# Fitting a nanobody to a staphylococcal protein surface

This site poses a problem of mixed chemistry. Valine and isoleucine side chains lie among lysines, amides and backbone groups, so a binder must cover greasy surface without stranding polar atoms away from water. The target is an N-terminal cleavage protein from an unclassified Staphylococcus, possibly just one domain of it, and the binder is a nanobody.

Target sequence: MNLQIVNEEYEIKHFITKLNYFKSKAISSNRSIALVFTNNSNIIRVVEEKGNKYKFNIPHGKIVNIAKIKTLNFNKDGNINHFGSIIIAMNQHTYKIILHIEKGRIRYVQI

Starting nanobody: QVQLVESGGGLVQAGGSLRLSCAASGSISSVRDMGWYRQAPGKQRELVAAIFSRGLILYADSVKGRFTLSRDNAKNTVYLQMNSLKPEDTAVYYCNVISANGYWGQGTQVTVSS

Predicted complex (target, then binder):
């Protein structure tokens, strides 16, 4: 077992946990939450409707996106905009994070 | 340490073609995700095309249908075939691994005259 590969998947799973947290927060607060992904960065900016603006990062990650910016919005019902997926390059492997519009299920695949 | 060397840039008339090469020194079997980036004067570096280890290829909308990315595993080389070039394609082009720890080389200048 390669410990570095295991750490990467934990970081990806932790990131997915954060996405699910923001979905739940949008529902419980009855306010939308937007996550702004900037290409070539590991920092995600968070913008809450009538609330805080802050950021978090994906340790050892890098956002790979064709456009400079891509925005994920959780509305107050927990539904998302048409986002599709985001690609995160880690040290050893690259992962595609896939968000389904109606189910809210978030999964990843190594690409 | 694997070094990546860009080549194939130059001056070309609008509508012309160029083929860029990204060659790896030594063994590149562990460097599987590769991308071409470009940076025009006064602009941020942008991803133009990427090829991932499991075969996915991505292109920027501005180059789809005009640029083709390919890999020759026997030569440890990734190519960017650029057709129907436009003045807005003028930039320094860089190849790099797609990872959190990638490095930037000197790049290769592409200049498209009108």
């Amino acid at each position: 077992m390669n410990l570095q590969i295991v750490n990467e998947e934990y970081e990806i799973k932790h990131f997915i946990t954060k996405l699910n947290y923001f979905k739940s927060k949008a529902i419980s607060s009855n306010r939308s939450i937007a996550l702004v992904f900037t290409n070539n960065s590991n920092i995600i900016r968070v913008v809450e409707e009538k609330g805080n603006k802050y950021k978090f990062n994906i340790p050892h990650g890098k956002i790979v996106n064709i456009a400079k910016i891509k925005t994920l919005n959780f509305n107050k019902d927990g539904n998302i905009n048409h986002f599709g997926s985001i690609i995160i390059a880690m040290n050893q492997h690259t992962y595609k994070i896939i968000l389904h519009i109606e189910k809210g299920r978030i999964r990843y695949v190594q690409i | 340490q694997v070094q990546l060397v860009e080549s194939g840039g130059g001056l070309v008339q609008a509508g012309g073609s160029l083929r860029l090469s990204c060659a790896a020194s030594g063994s590149i079997s562990s460097v599987r995700d590769m991308g071409w980036y470009r940076q025009a004067p006064g602009k941020q570096r942008e991803l133009v095309a990427a090829i991932f280890s499991r075969g996915l290829i991505l292109y920027a909308d501005s180059v789809k249908g005009r640029f083709t990315l390919s890999r020759d595993n026997a030569k440890n080389t990734v190519y960017l075939q650029m057709n129907s070039l436009k003045p807005e394609d003028t930039a320094v082009y860089y190849c790099n691994v797609i990872s959190a720890n990638g490095y930037w080389g000197q790049g290769t200048q592409v200049t498209v005259s009108s």

All structures and binding effects here come from computation rather than measurement. Residues are numbered sequentially along each chain, not by an antibody scheme. Every change is in the binder, and each variant is compared with the template, the best design so far.

## CDR2 and CDR3 against the target's strands

Will the target be bound less tightly after F52I and S99K? Yes, less tightly, by prediction. The template's F52, in CDR2, rests against target I87, T94 and I111, while the backbone of S99, in CDR3, hydrogen-bonds to target K62. Isoleucine offers less surface than the ring, and a lysine near K62 may be repelled. The variant has no reliable modelled position, so both explanations are inferences.

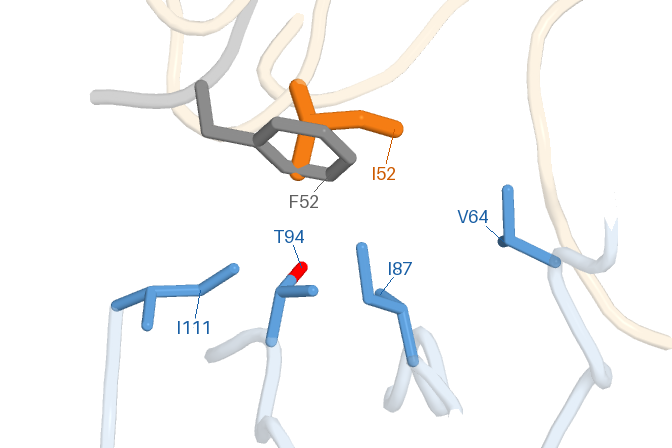
F52I beside target V64, I87, T94 and I111, with the old side chain gray, the new one orange and target residues blue. Dashes in these pictures mark polar contacts in a single prediction; the text goes by what most predictions agree on, which may be fewer bonds.

What do F52L, R54S and A100I mean for target engagement? Probably much weaker engagement, with no dependable placement. The template's R54 lies along target Q110 and I111 and hydrogen-bonds to the backbone of each; serine lacks its reach. The ring at 52 is also gone, and isoleucine may crowd target G61, where A100 sits.

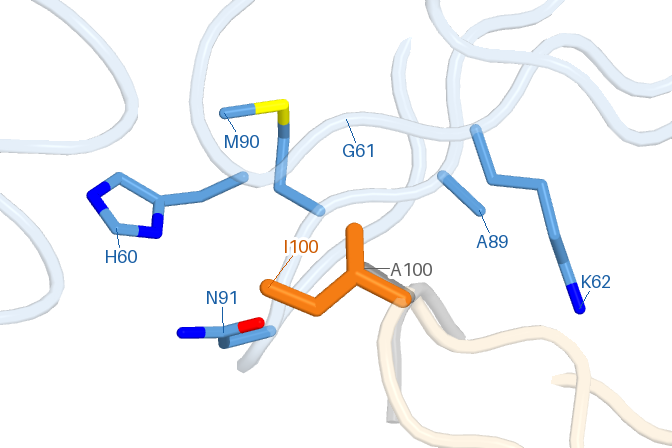
A100I, overlaid on the earlier pose, near target H60, G61, K62 and N91.

Should R54S with S99D be a priority to make? No, predicted binding falls sharply, and the pose is uncertain. F52 is intact, so the trouble lies in shortening 54, charging 99, or both. An acid near target K62 sounds attractive, but the template makes that contact through its backbone.

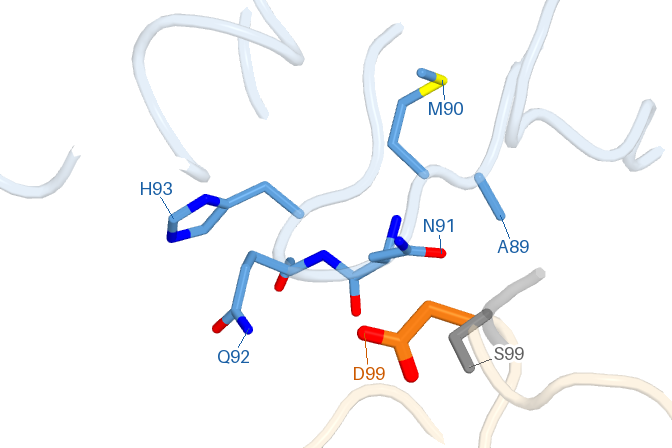
S99D, overlaid on the earlier pose, near target M90, N91 and Q92.

Do D33Y and I98M hurt or help binding? They hurt, according to the prediction. D33, in CDR1, hydrogen-bonds to target T94, and I98, in CDR3, touches target V64. Tyrosine may be too bulky, or methionine too flexible, but no trustworthy complex emerges to tell us.

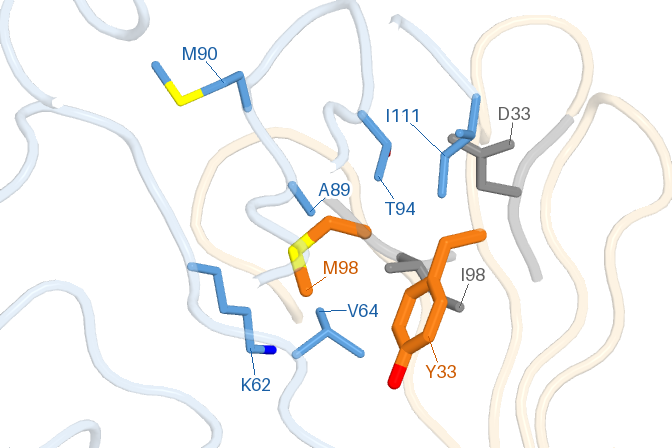
I98M and D33Y with target K62, V64 and T94.

## The rim and the hydrophobic patch

How does binding shift, if at all, with R32I and S53G? The computed shift is downward, without a settled pose. R32 has no lasting contact and S53 only grazes target I111, so the contacts do not explain it. Glycine may loosen CDR2.

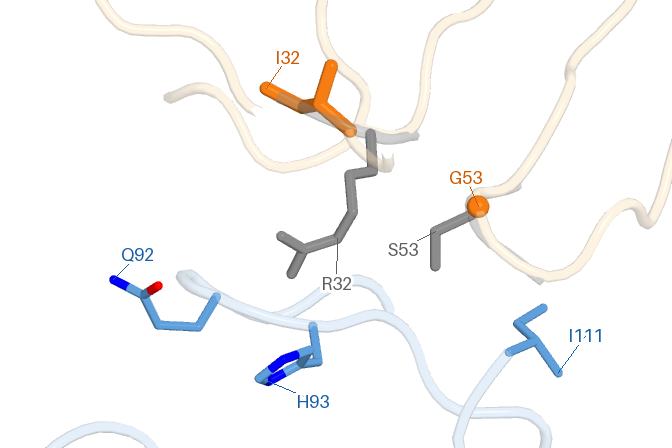
S53G and R32I, overlaid on the earlier pose, near target Q92, H93 and I111.

After R32A and L58D, how well does the nanobody bind? Probably less well than before, and its placement is unclear. L58, in CDR2, covers target I66, and a carboxylate is a poor partner for that hydrocarbon. Still, both variants lacking R32 fall behind, so R32A may contribute.

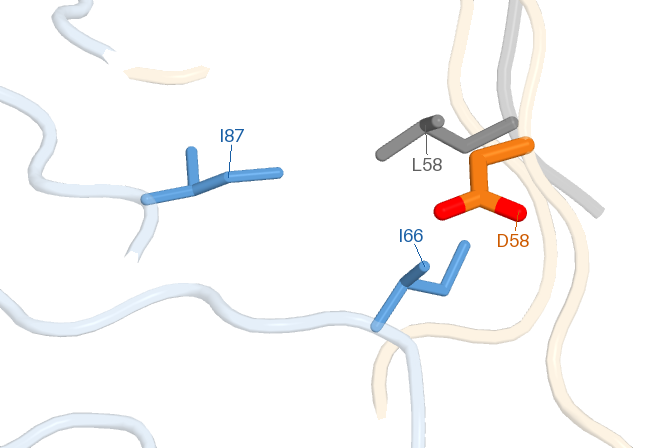
L58D beside target I66 and I87.

Will binding be less tight after D33G, F52L and Y59W? Yes, it is predicted to be far less tight, with no convincing pose. Glycine cannot make D33's side-chain bond to target T94, leucine lacks F52's flat face, and tryptophan enlarges a residue that only brushes target I66. Their shares cannot be separated.

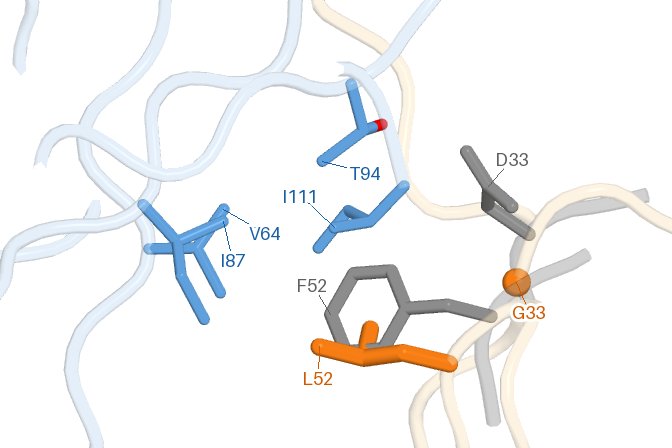
F52L and D33G with target V64, I87, T94 and I111.

What follows for engagement from F52I and I98V? Probably much weaker engagement, again without a reliable pose. Both changes remove carbon, from the contacts with target I87, T94 and I111 and with V64 respectively. The likely cost is a less well filled hydrophobic interface.

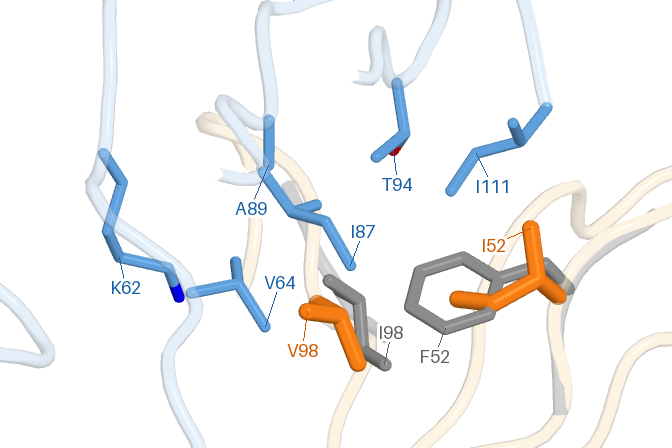
F52I and I98V, overlaid on the earlier pose, near target V64, I87, T94 and I111.

## Around T94, I111 and the neighboring loops

Should D33S, R54K and L58I together be a priority? Yes, predicted binding rises greatly, and this variant becomes the template. K54 gives up arginine's hydrogen bond to target Q110 but still lies against Q110 and I111 and keeps the backbone pairing with I111. I58 still covers target I66, while S33 only grazes T94. Elsewhere, A100 gains contact with target N91 and I98 leaves V64.

These contacts do not readily explain so large a gain. Removing a charge beside T94 may make that spot easier to bury, but none of the three changes is tested alone.

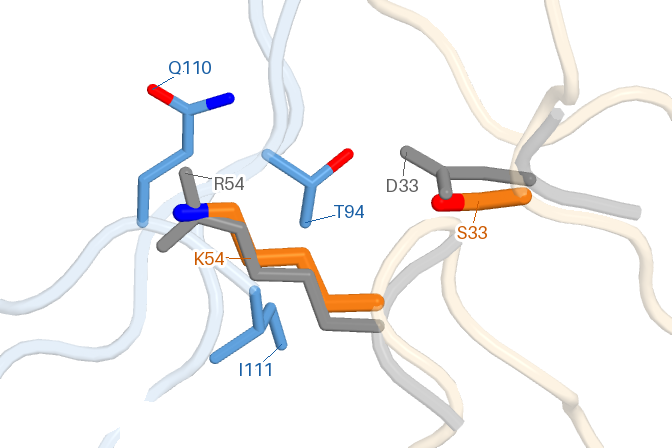
R54K and D33S with target T94, Q110 and I111.

Do S53Q and A100P hurt or help? They help, in the prediction, and both join the template. Q53 reaches the backbone of target Q92 with a hydrogen bond, replacing S53's backbone bond to I111. P100 keeps alanine's contacts with target H60, G61, M90 and N91 and adds A89, though it loses a backbone bond to M90. S33 now hydrogen-bonds to T94, while S99 releases K62. Proline may both fill this hollow and stiffen CDR3.

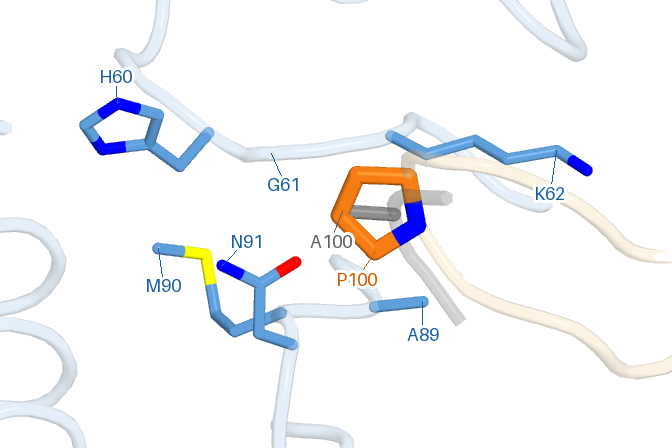
A100P among target H60, G61, A89, M90 and N91.

## The middle of CDR2

Which way does binding shift with F52Y and Q53S? It is computed to shift steeply downward. The template's F52 now touches target V64 as well as I87, T94 and I111. Tyrosine loses V64 and hydrogen-bonds to target N65. Binder Y37 and L47 also meet N65, while L47 and I58 leave target I66. S53 trades the Q92 bond for the earlier one to I111. The new hydrogen bonds apparently cannot repay what is lost.

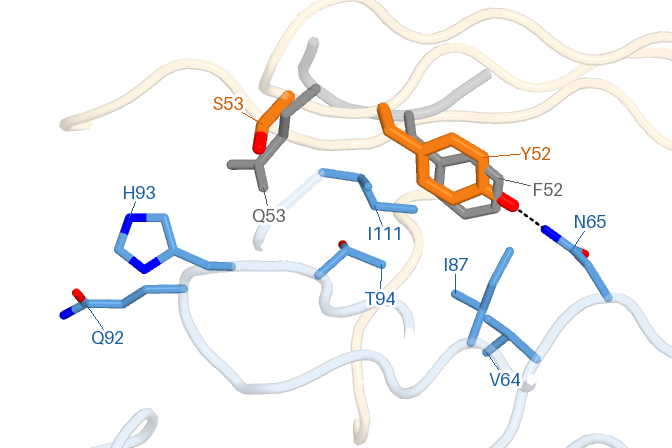
F52Y and Q53S with target V64, N65, Q92 and I111.

How well does the nanobody bind after S33P, F52Y and N101H? Probably far less well. P33 cannot keep serine's bond to target T94, and H101 merely grazes K62 instead of N91. Y52 again loses V64, binder L47 and I58 again leave I66, and Q53 lets go of Q92. Regained contacts from I98 to V64 and S99 to K62 seem insufficient.

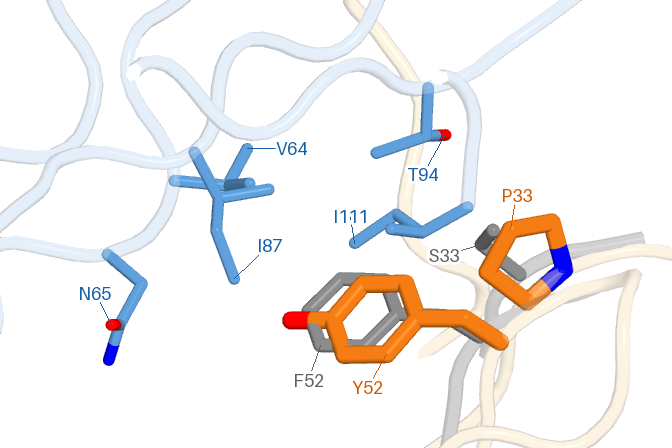
F52Y and S33P with target V64, N65, I87 and T94.

Will the target be held less tightly after S33P, Q53L and N101E? Yes, much less tightly, by prediction. Two hydroxyl or amide side chains become hydrocarbons, and their bonds to target T94 and Q92 disappear, although L53 pairs with I111 through its backbone. E101 finds no steady partner, and F52 slips off target V64. Extra hydrophobicity seems a poor substitute for these polar links.

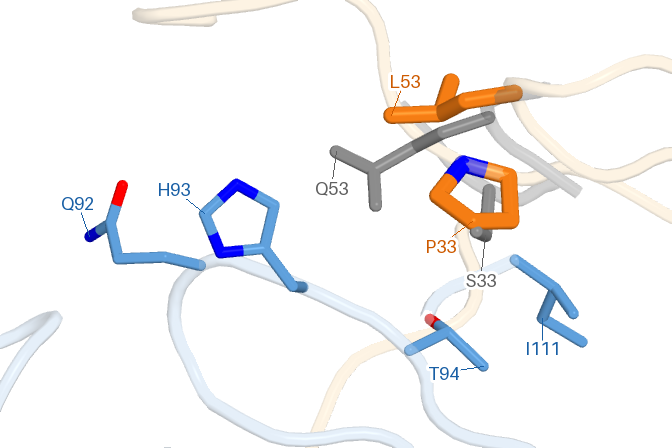
Q53L and S33P with target Q92, H93, T94 and I111.

What consequence do F52M and Q53R have for engagement? Probably much weaker engagement, with no credible placement. Methionine replaces a rigid ring spanning the target's hydrophobic patch with a flexible chain. Arginine can donate hydrogen bonds, but may be too long to meet target Q92 as glutamine does.

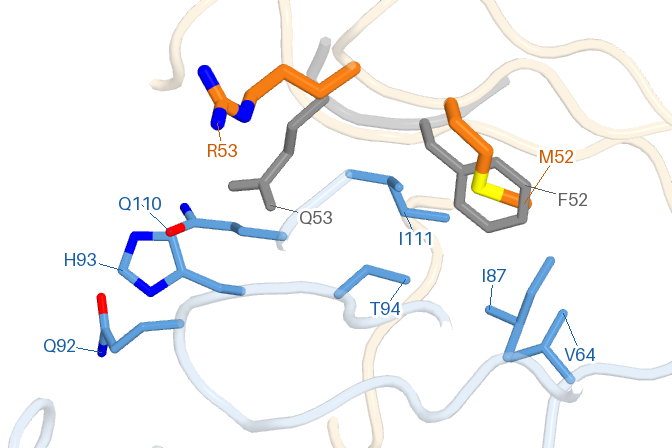
F52M and Q53R with target V64, I87, Q92 and I111.

## Positions 100 and 54

Should Y59M, P100F and G102A together be a priority? No, predicted binding drops heavily. P100 nestles among target H60, G61, A89, M90 and N91, whereas F100 only skims N91 and Q92, suggesting that it is too large to enter. M59 loses a faint contact with I66, I58 gains one with I87, and position 102 has no steady contact either way. The emptied hollow is the likeliest cause, though it is not isolated.

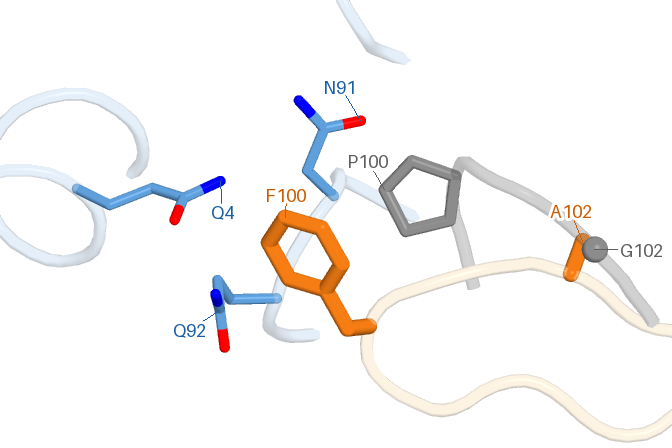
P100F and G102A, with the old binder overlaid on the new pose, near target Q4, N91 and Q92.

Do K54Y and N101E hurt or help? They are predicted to hurt badly, and the pose becomes uncertain. A rigid ring may not follow target Q110 and I111 as lysine does, and the positive charge is lost, possibly useful near the end of the target chain. E101 adds an acid where asparagine only brushed N91; it also appeared in an earlier steep decline.

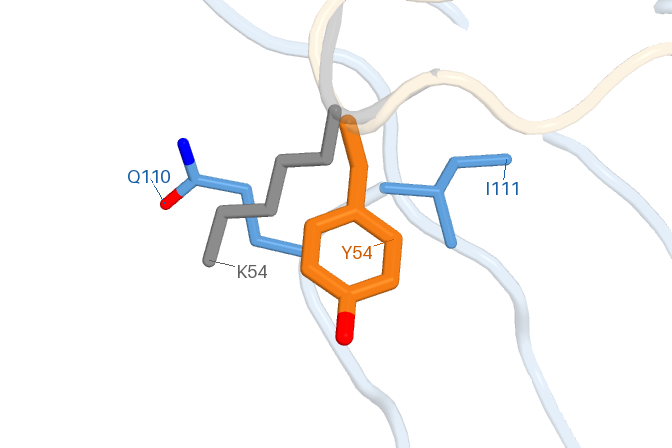
K54Y, overlaid on the earlier pose, beside target Q110 and I111.

How does binding shift with F52Y and P100A? The modelled shift is downward. A100 recovers its backbone bond to target M90 but loses H60 and A89. Y52 bonds to target N65 and leaves V64, and binder L47 and I58 come off I66. That loss of I66 accompanies every F52Y variant, suggesting that the added hydroxyl displaces the binder. The drop is milder than with F52Y and Q53S, hinting that Q53 matters more than P100.

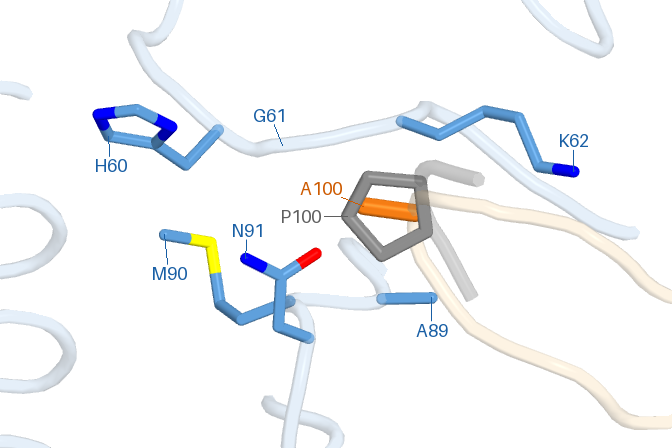
P100A among target H60, G61, A89, M90 and N91.

## What this target wants

The best design carries D33S, S53Q, R54K, L58I and A100P. It is predicted to bind far better than the start, with a confidently modelled interface.

Final nanobody: QVQLVESGGGLVQAGGSLRLSCAASGSISSVRSMGWYRQAPGKQRELVAAIFQKGLIIYADSVKGRFTLSRDNAKNTVYLQMNSLKPEDTAVYYCNVISPNGYWGQGTQVTVSS

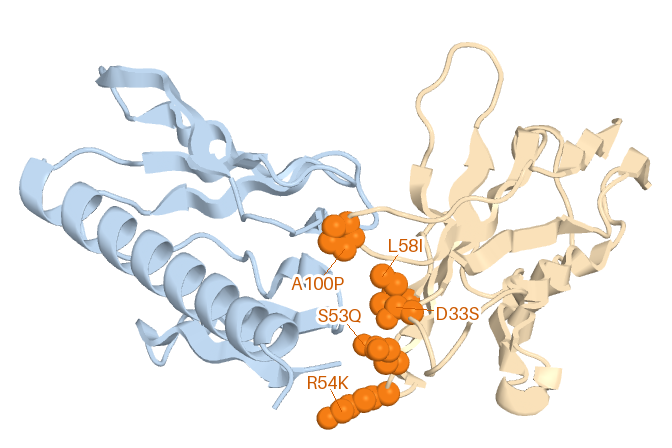
The final complex, with the target pale blue, the binder pale orange and side chains that differ from the start as orange spheres.

The predictions favor a hydrophobic center: F52 against target V64, I87, T94 and I111, with binder L47 and I58 covering I66 and L56 beside I111. Around it they favor a small hydroxyl at 33 for target T94, glutamine at 53 for the Q92 backbone, lysine at 54 along Q110 and I111, and a compact proline at 100 between the target's loops. Binder Y37, Q44 and N96, never varied, add contacts with target N40, K68 and K62 respectively.

They disfavor replacing F52, even with tyrosine, along with bulk at 100, proline at 33, serine or tyrosine at 54, and acids at 58, 99 or 101. Because every variant combines changes, these preferences are inferences, best supported where a pattern recurs, as it does at position 52.